Biochemist: A tryptophan on a loop stands out in this mostly helical site on a bacterial L-rhamnose mutarotase. The binder is a nanobody, and both chains are numbered sequentially.

Target: MERVASIMYLYPGNKEEYKKRHDELWPEMKEALKAHGAANYSIFLDEKTDTLFAYVEVEDKAIYDKIAETEICQKWWKYMAPIMKSNPNNSPVAVDLKEVFYLA

Starting nanobody: EVQLVESGGGLVQPGGSLRLSCTTSTSLSGIVYMGWYRQAPGKQRELVASIIDSGITRYADSMKGRFTISRDNARNTVFLEMNNLTTEDTAVYYCNALYKSAGGVVDDYWGQGTQVTVSS

Co-folded model of the target and the binder:
């Protein structure tokens, strides 16, 4: 299992909508995450800056990254893009974080 | 299945305005996303504007301030108001919808397109 962390950027005023959409995560999107080896997926919000911190454990990062090519992930991105900073292809603008400490 | 019918395209002079409509065959209550895309000759299809079930909108950077997307749930219709049109806006405009069924499957539907031509 690889530990992957990143930051993303929520547009101001959308924290409750962001939470609602994830509480109601589409079943097909959930299955796609599982099929690409994702587990223990958490997203944290710094409400002061509207910065999102994503953490996920993946079996293989290269396989996980292929989720971007699935139709369901692209549909999910279309759905989420209006409330968060997004690239022209609807993917979220994200910055990968480097792990600097781990304690089992 | 969901059918999408676009209307409102046509020929307009530069600086002019058009209003596009996309009417769905079903209630908008099952539709989680509606979008307008366009494709000019020799180019790839690109997002123009979108609106989600909560009413939040998104616009491509090049459309800012000129285009407005809105929805009318009573008429099962999504509109695109286009103002200050230029020849660069000449394209076929497509309506797109994501429909979430009771079983949780999300399907992607496209209309046939409506031509917008901006020419003096």
């Amino acid at each position: 299992m690889e530990r992957v962390a990143s930051i993303m950027y929520l547009y101001p005023g959308n924290k409750e909508e962001y939470k609602k959409r994830h509480d109601e995560l589409w079943p097909e999107m959930k299955e796609a995450l599982k099929a690409h080896g994702a587990a223990n997926y958490s997203i944290f919000l710094d409400e002061k800056t509207d910065t999102l911190f994503a953490y996920v454990e993946v079996e293989d990062k290269a396989i996980y990254d292929k989720i971007a090519e699935t139709e369901i992930c692209q549909k999910w991105w279309k759905y989420m893009a209006p409330i968060m900073k997004s690239n022209p292809n609807n993917s979220p603008v994200a910055v990968d974080l480097k792990e600097v400490f781990y304690l089992a | 299945e969901v059918q999408l019918v676009e209307s409102g395209g046509g020929l307009v002079q530069p600086g002019g305005s058009l209003r596009l409509s996309c009417t769905t065959s079903t209630s908008l209550s099952g539709i989680v996303y509606m979008g307008w895309y366009r494709q000019a000759p020799g180019k790839q299809r690109e997002l123009v504007a979108s609106i989600i079930d909560s009413g939040i909108t998104r616009y491509a950077d090049s459309m800012k301030g000129r285009f407005t997307i809105s929805r009318d749930n009573a008429r099962n219709t999504v509109f695109l108001e286009m103002n200050n049109l230029t020849t660069e806006d000449t394209a076929v405009y497509y309506c797109n919808a994501l429909y979430k069924s009771a079983g949780g499957v999300v399907d992607d539907y496209w209309g046939q397109g409506t031509q917008v031509t901006v020419s003096s």

Structural biologist: Every structure and binding verdict here is computed, not measured. Each variant is made from the incumbent, the best design so far, and compared with it.

Biochemist: What do the nanobody mutations V32M and D108Q do to predicted affinity?

Structural biologist: They reduce it sharply. Originally, Val32 in CDR1 rests against the target's Tyr79, and Asp108 in CDR3 forms a salt bridge with its Lys78. The variant has no reliable pose, so neither mutation can be singled out.

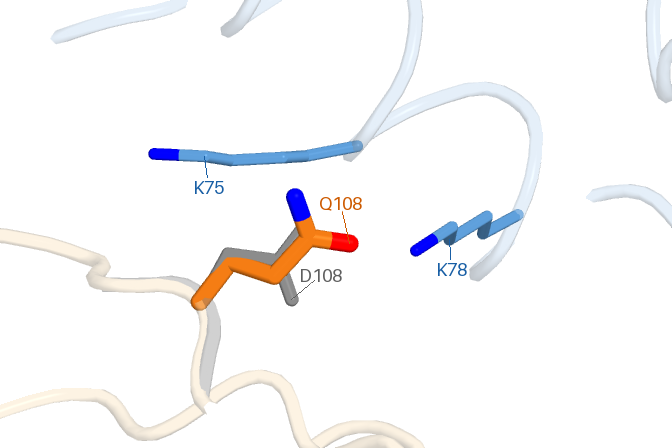
D108Q near Lys75 and Lys78, with the variant laid onto the earlier pose, the old side chain gray, the new one orange and target residues blue. Each close-up shows one of several predicted models, with close polar atoms joined by dashes; only those that persist from model to model count as bonds in the text.

Biochemist: Is V105L, in CDR3, a predicted gain, loss or neutral?

Structural biologist: Neutral. Valine only grazes the target's Glu28, whereas the longer leucine lies against it, and the backbone of the binder's Val106 gains a hydrogen bond there. The extra contact brings no clear advantage.

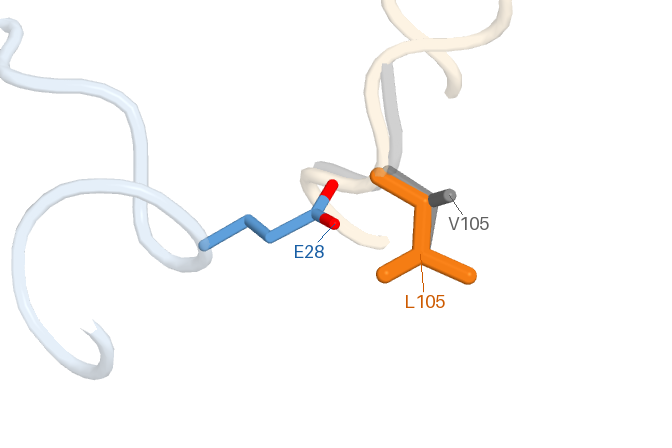
V105L beside the target's Glu28.

Biochemist: Is D53L with I56D, in CDR2, expected to bind more strongly or weakly?

Structural biologist: Far more weakly, with no dependable pose. Asp53 starts near the target's like-charged Glu17, and Ile56 against its Pro82 and Ile83. A charge may suit that nonpolar patch poorly, but either mutation could be responsible.

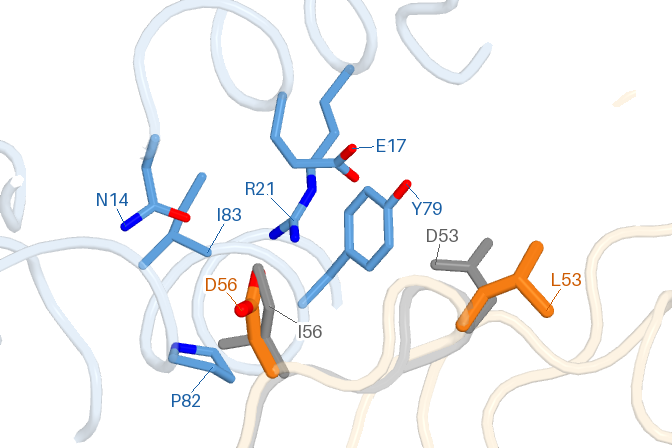
D53L and I56D near the target's Glu17, Pro82 and Ile83.

Biochemist: Does D53M alone undermine the incumbent's modelled binding?

Structural biologist: Yes, badly. Methionine removes the apparent repulsion with the target's Glu17 but finds no stable contact. I infer that the short, polar aspartate contributes something that outweighs its awkward neighbor.

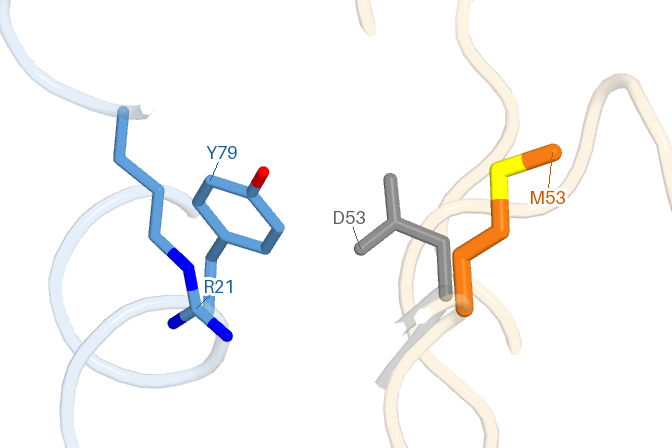
D53M near the target's Arg21 and Tyr79.

Biochemist: How does S54K, next door, affect predicted affinity?

Structural biologist: It leaves it about the same. Serine's hydrogen bond to the target's Arg21 gives way to lysine lying against Glu17, perhaps an even trade. The starting design remains the incumbent.

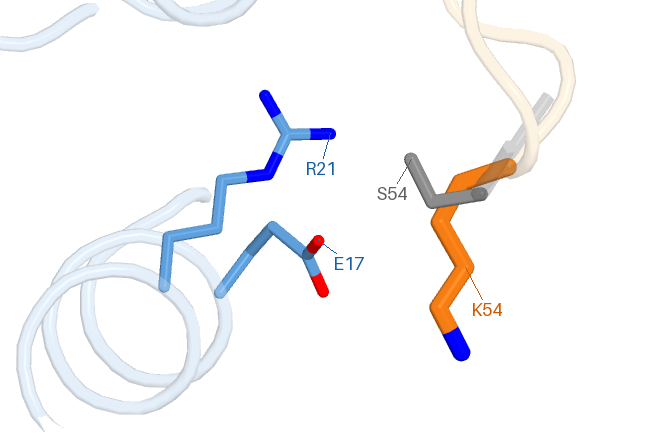
S54K with the target's Glu17 and Arg21.

Biochemist: How would you label D108G for computed binding?

Structural biologist: Neutral. The salt bridge to the target's Lys78 disappears and glycine merely brushes Lys75, while the binder's Val106 gains a backbone hydrogen bond to Glu28. That bridge looks dispensable.

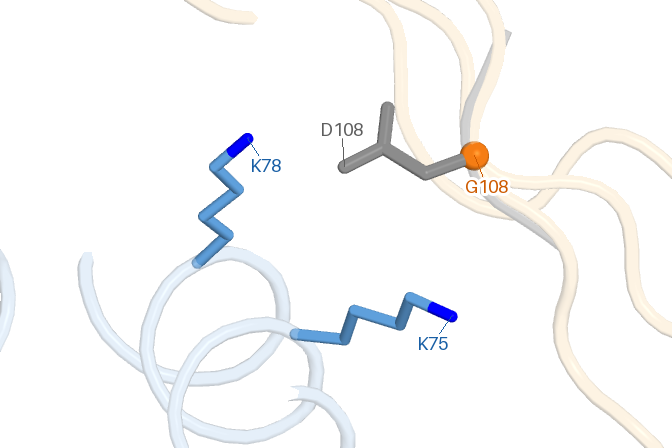
D108G near the target's Lys75 and Lys78.

Biochemist: Is I52T with R58T, in CDR2, a stronger or weaker predicted binder?

Structural biologist: Stronger, and it becomes the incumbent. Thr52 keeps isoleucine's contacts with the target's Arg21 and Tyr79, drops Pro82 and adds a hydrogen bond to Arg21. Thr58 keeps Pro82 but loses arginine's contact with Ala81 and its hydrogen bonds to Asn90 and the Asn87 backbone. The binder's Ser54 and Ile56 now engage Glu17, and its Gly104 forms a backbone hydrogen bond with Glu28.

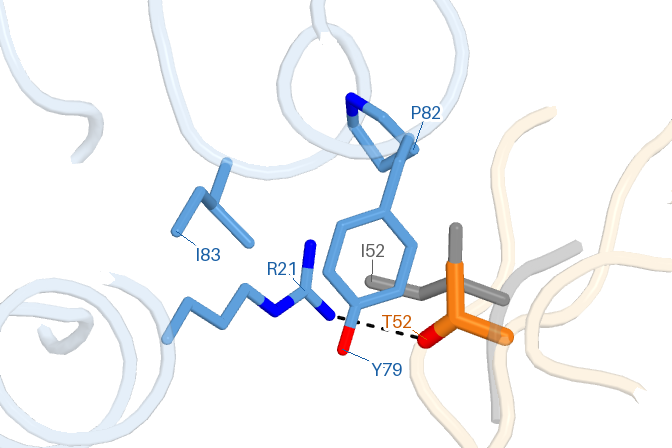
I52T among the target's Arg21, Tyr79, Pro82 and Ile83.

Biochemist: Does the reversion T58R undercut that in the predictions?

Structural biologist: No, it builds on it and takes over as incumbent. The long arginine keeps the target's Pro82 and reaches Asn90 again with a hydrogen bond. Only I52T now differs from the start, so it earns credit for the improvement over that design.

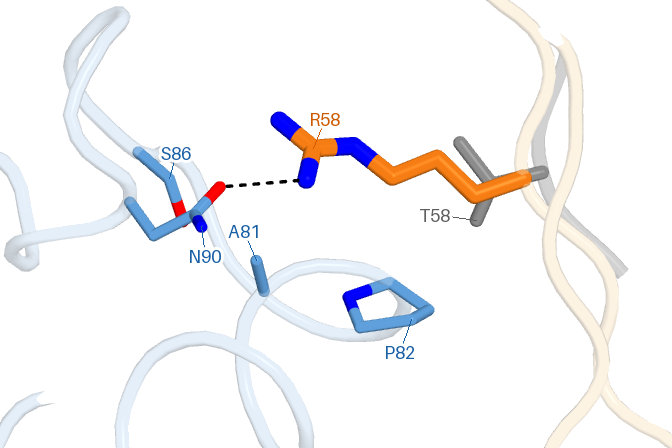
T58R with the target's Ala81, Pro82, Ser86 and Asn90.

Biochemist: What happens to expected affinity with T52M plus G103F in CDR3?

Structural biologist: It falls steeply. Met52 touches the target's Arg21, Tyr79 and Pro82 but lacks threonine's hydrogen bond. Gly103 skims Pro27, while phenylalanine finds no lasting partner. The binder's Val32 also loses Trp26, and its Asp53 loses packing and a hydrogen bond with Tyr79. Added bulk at either position could be the cause.

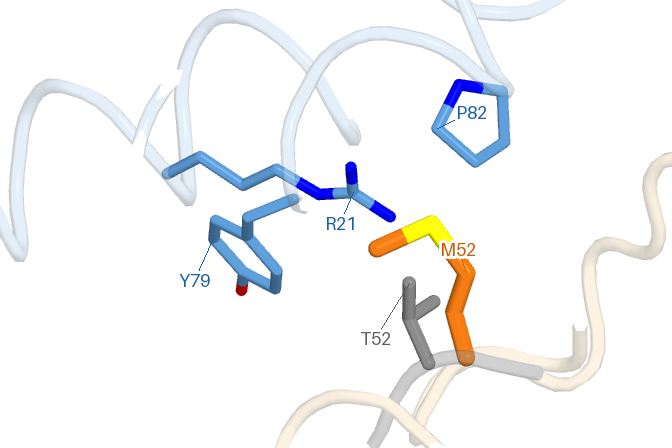
T52M beside the target's Arg21, Tyr79 and Pro82.

Biochemist: Gain, loss or neutral for K100L with V105L, as modelled?

Structural biologist: Gain, and both CDR3 mutations carry forward. Leu100 sits against the target's Trp26, as lysine does, and Leu105 makes fuller contact with Glu28, although the binder's Asp108 loses its salt bridge. An uncharged side chain plausibly suits the indole ring. V105L alone is neutral in the starting design, which hints at K100L without isolating it.

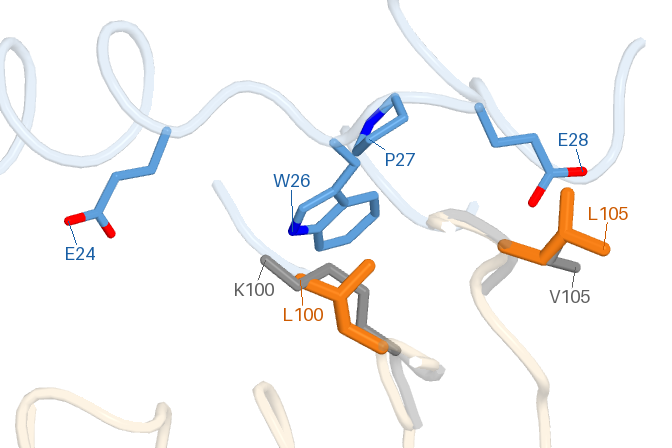
K100L and V105L near the target's Trp26, Pro27 and Glu28.

Biochemist: Is T52N with D107E in CDR3 predicted to be stronger or weaker?

Structural biologist: Weaker. Asn52 keeps the target's Tyr79 but loses Arg21, as does the binder's Ser54, and Asp53 no longer packs against Tyr79. Either acid at 107 hardly reaches Lys75, so I suspect position 52, where polarity alone may not replace threonine's shape.

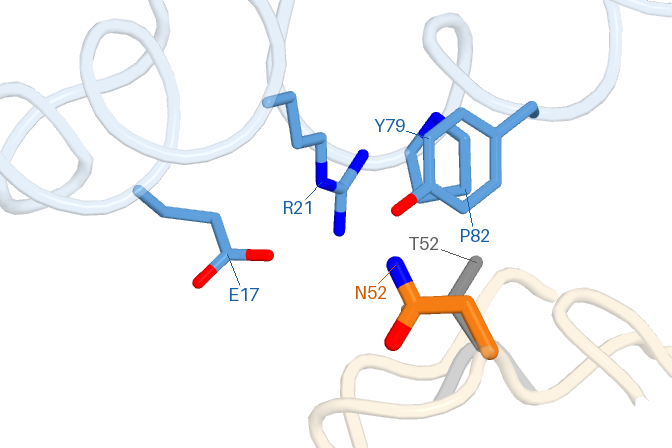
T52N near the target's Arg21 and Tyr79.

Biochemist: Does Y33S in CDR1, with I56L, compromise computed binding?

Structural biologist: Yes, severely. Tyr33 lies against the target's Lys78, whereas serine holds no consistent contact. Leu56 preserves isoleucine's contacts with Glu17 and Ile83. Losing the ring is the likelier cause, and regained polar contacts from the binder's Arg58 and Asp108 do not compensate.

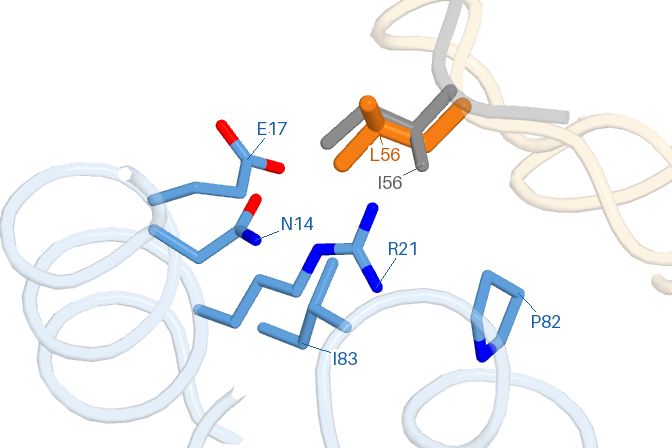
I56L near the target's Glu17 and Ile83.

Biochemist: What does L98V, in CDR3, do to modelled affinity?

Structural biologist: It lowers it. Leucine nestles against the target's Lys75 and Lys78, while the shorter valine only grazes them and Trp26. Lysine's long hydrocarbon stem offers a packing surface, and reaching it seems to matter. Binder Asp108 regains its salt bridge, but Asp53 loses packing against Tyr79.

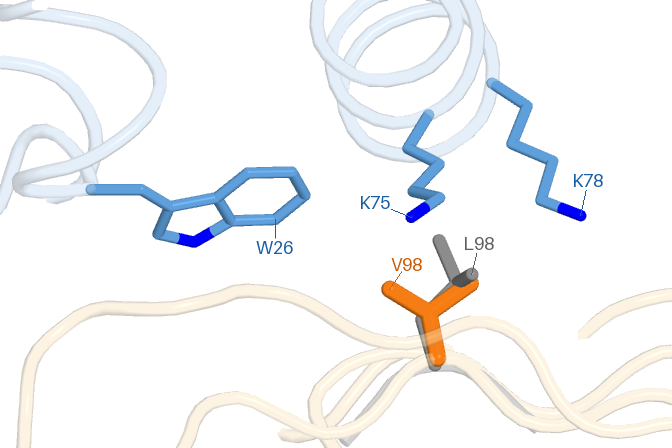
L98V with the target's Trp26, Lys75 and Lys78.

Biochemist: How do the predictions classify L98Q with L105N?

Structural biologist: As a large loss. The leucines contact the target's Lys75, Lys78 and Glu28, but neither amide settles against anything. The pose moves, and the binder's Ile56 leaves Glu17. Lost nonpolar packing is a plausible reason, though I cannot apportion it.

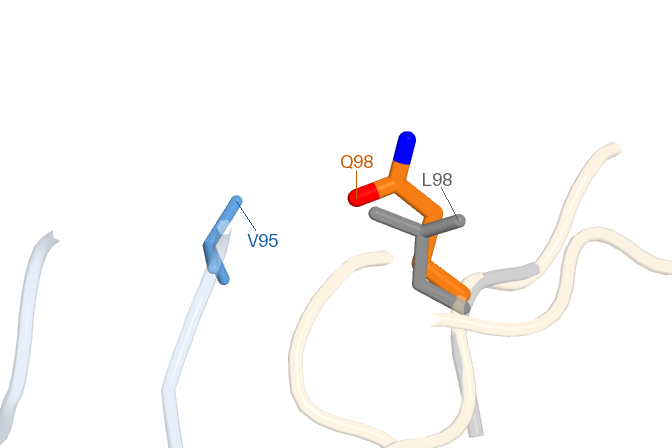
L98Q and the target's Val95, with the old binder laid onto the new pose.

Biochemist: Should we expect D53N with S54E to be stronger or weaker?

Structural biologist: Weaker. Asp53 packs against and hydrogen-bonds to the target's Tyr79, which asparagine scarcely reaches. Glu54 trades serine's hydrogen bonds to Glu17 and Arg21 for a salt bridge with Lys20, while pressing against the like-charged Glu17. Both changes could hurt.

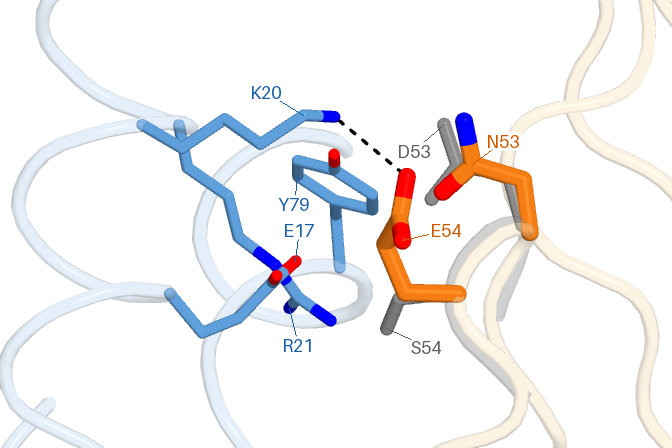
D53N and S54E among the target's Glu17, Lys20, Arg21 and Tyr79.

Biochemist: Does R58V with V106I in CDR3 erode predicted binding?

Structural biologist: Yes, it does. Val58 retains the target's Pro82 but loses Ala81 and Asn90. Ile106 keeps valine's packing against Trp26, Ile72 and Lys75 and its backbone hydrogen bonds. However, the binder's Leu98 loses Lys78 and Leu100 loses Trp26, so crowding in CDR3 may share the blame.

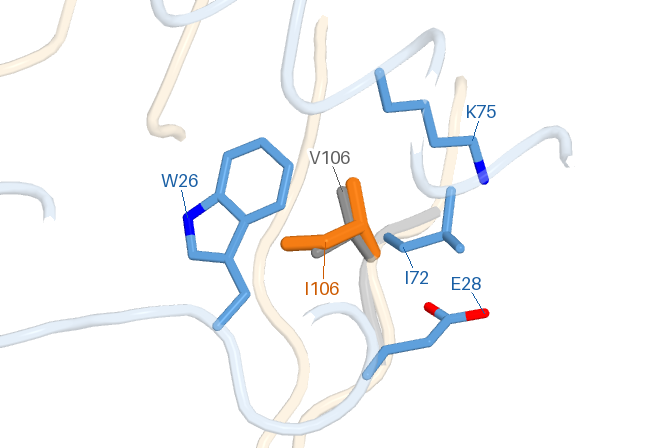
V106I among the target's Trp26, Glu28, Ile72 and Lys75.

Biochemist: What effect do R58E and L100F have on expected affinity?

Structural biologist: They reduce it. Phe100 meets the target's Trp26 as leucine does, while Glu58 keeps only Pro82. Like threonine and valine, it misses the Asn90 hydrogen bond, which suggests arginine's reach matters, although L100F may contribute.

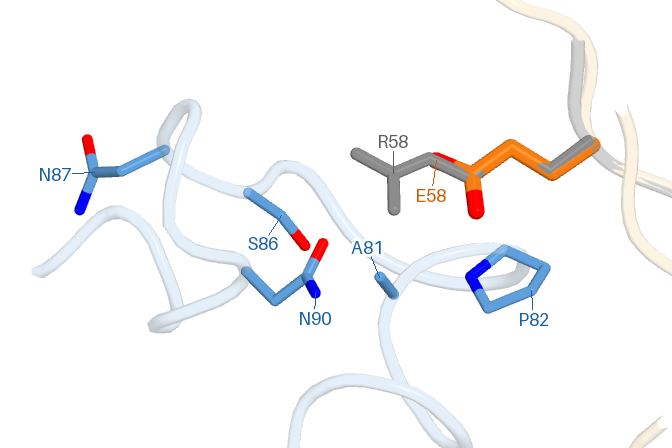
R58E near the target's Ala81, Pro82 and Asn90.

Biochemist: Which design comes out best overall?

Structural biologist: The one carrying I52T, K100L and V105L. It is predicted to bind far better than the start, with a confidently modelled interface.

Final nanobody: EVQLVESGGGLVQPGGSLRLSCTTSTSLSGIVYMGWYRQAPGKQRELVASITDSGITRYADSMKGRFTISRDNARNTVFLEMNNLTTEDTAVYYCNALYLSAGGLVDDYWGQGTQVTVSS

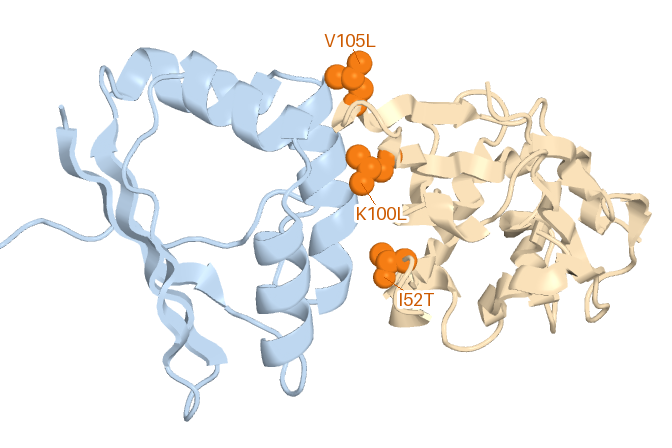
The final complex, with the target pale blue, the binder pale orange and side chains that differ from the start as orange spheres.

Biochemist: So what does this target want from a binder?

Structural biologist: In CDR2, the predictions favor small polar residues facing the target's Glu17, Arg21 and Tyr79: threonine at 52, aspartate at 53 and serine at 54, where lysine is also tolerated in the starting design. Beside them, they favor nonpolar Ile56 against the target's Ile83, and a long Arg58 reaching across Pro82 to Asn90.

In CDR1 and CDR3, they favor nonpolar packing: Val32 and Leu100 against the target's Trp26, Tyr33 and Leu98 along its Lys78, and Leu105 beside its Glu28. Binder Val106 fits among Trp26, Ile72 and Lys75, with backbone hydrogen bonds securing the loop. The salt bridge from binder Asp108 appears optional.

The clearest things to avoid are methionine at 53 and shortening Leu98 or Arg58. Paired mutations also caution against shrinking Tyr33, enlarging Thr52, or putting polar groups at 56, 98 and 105.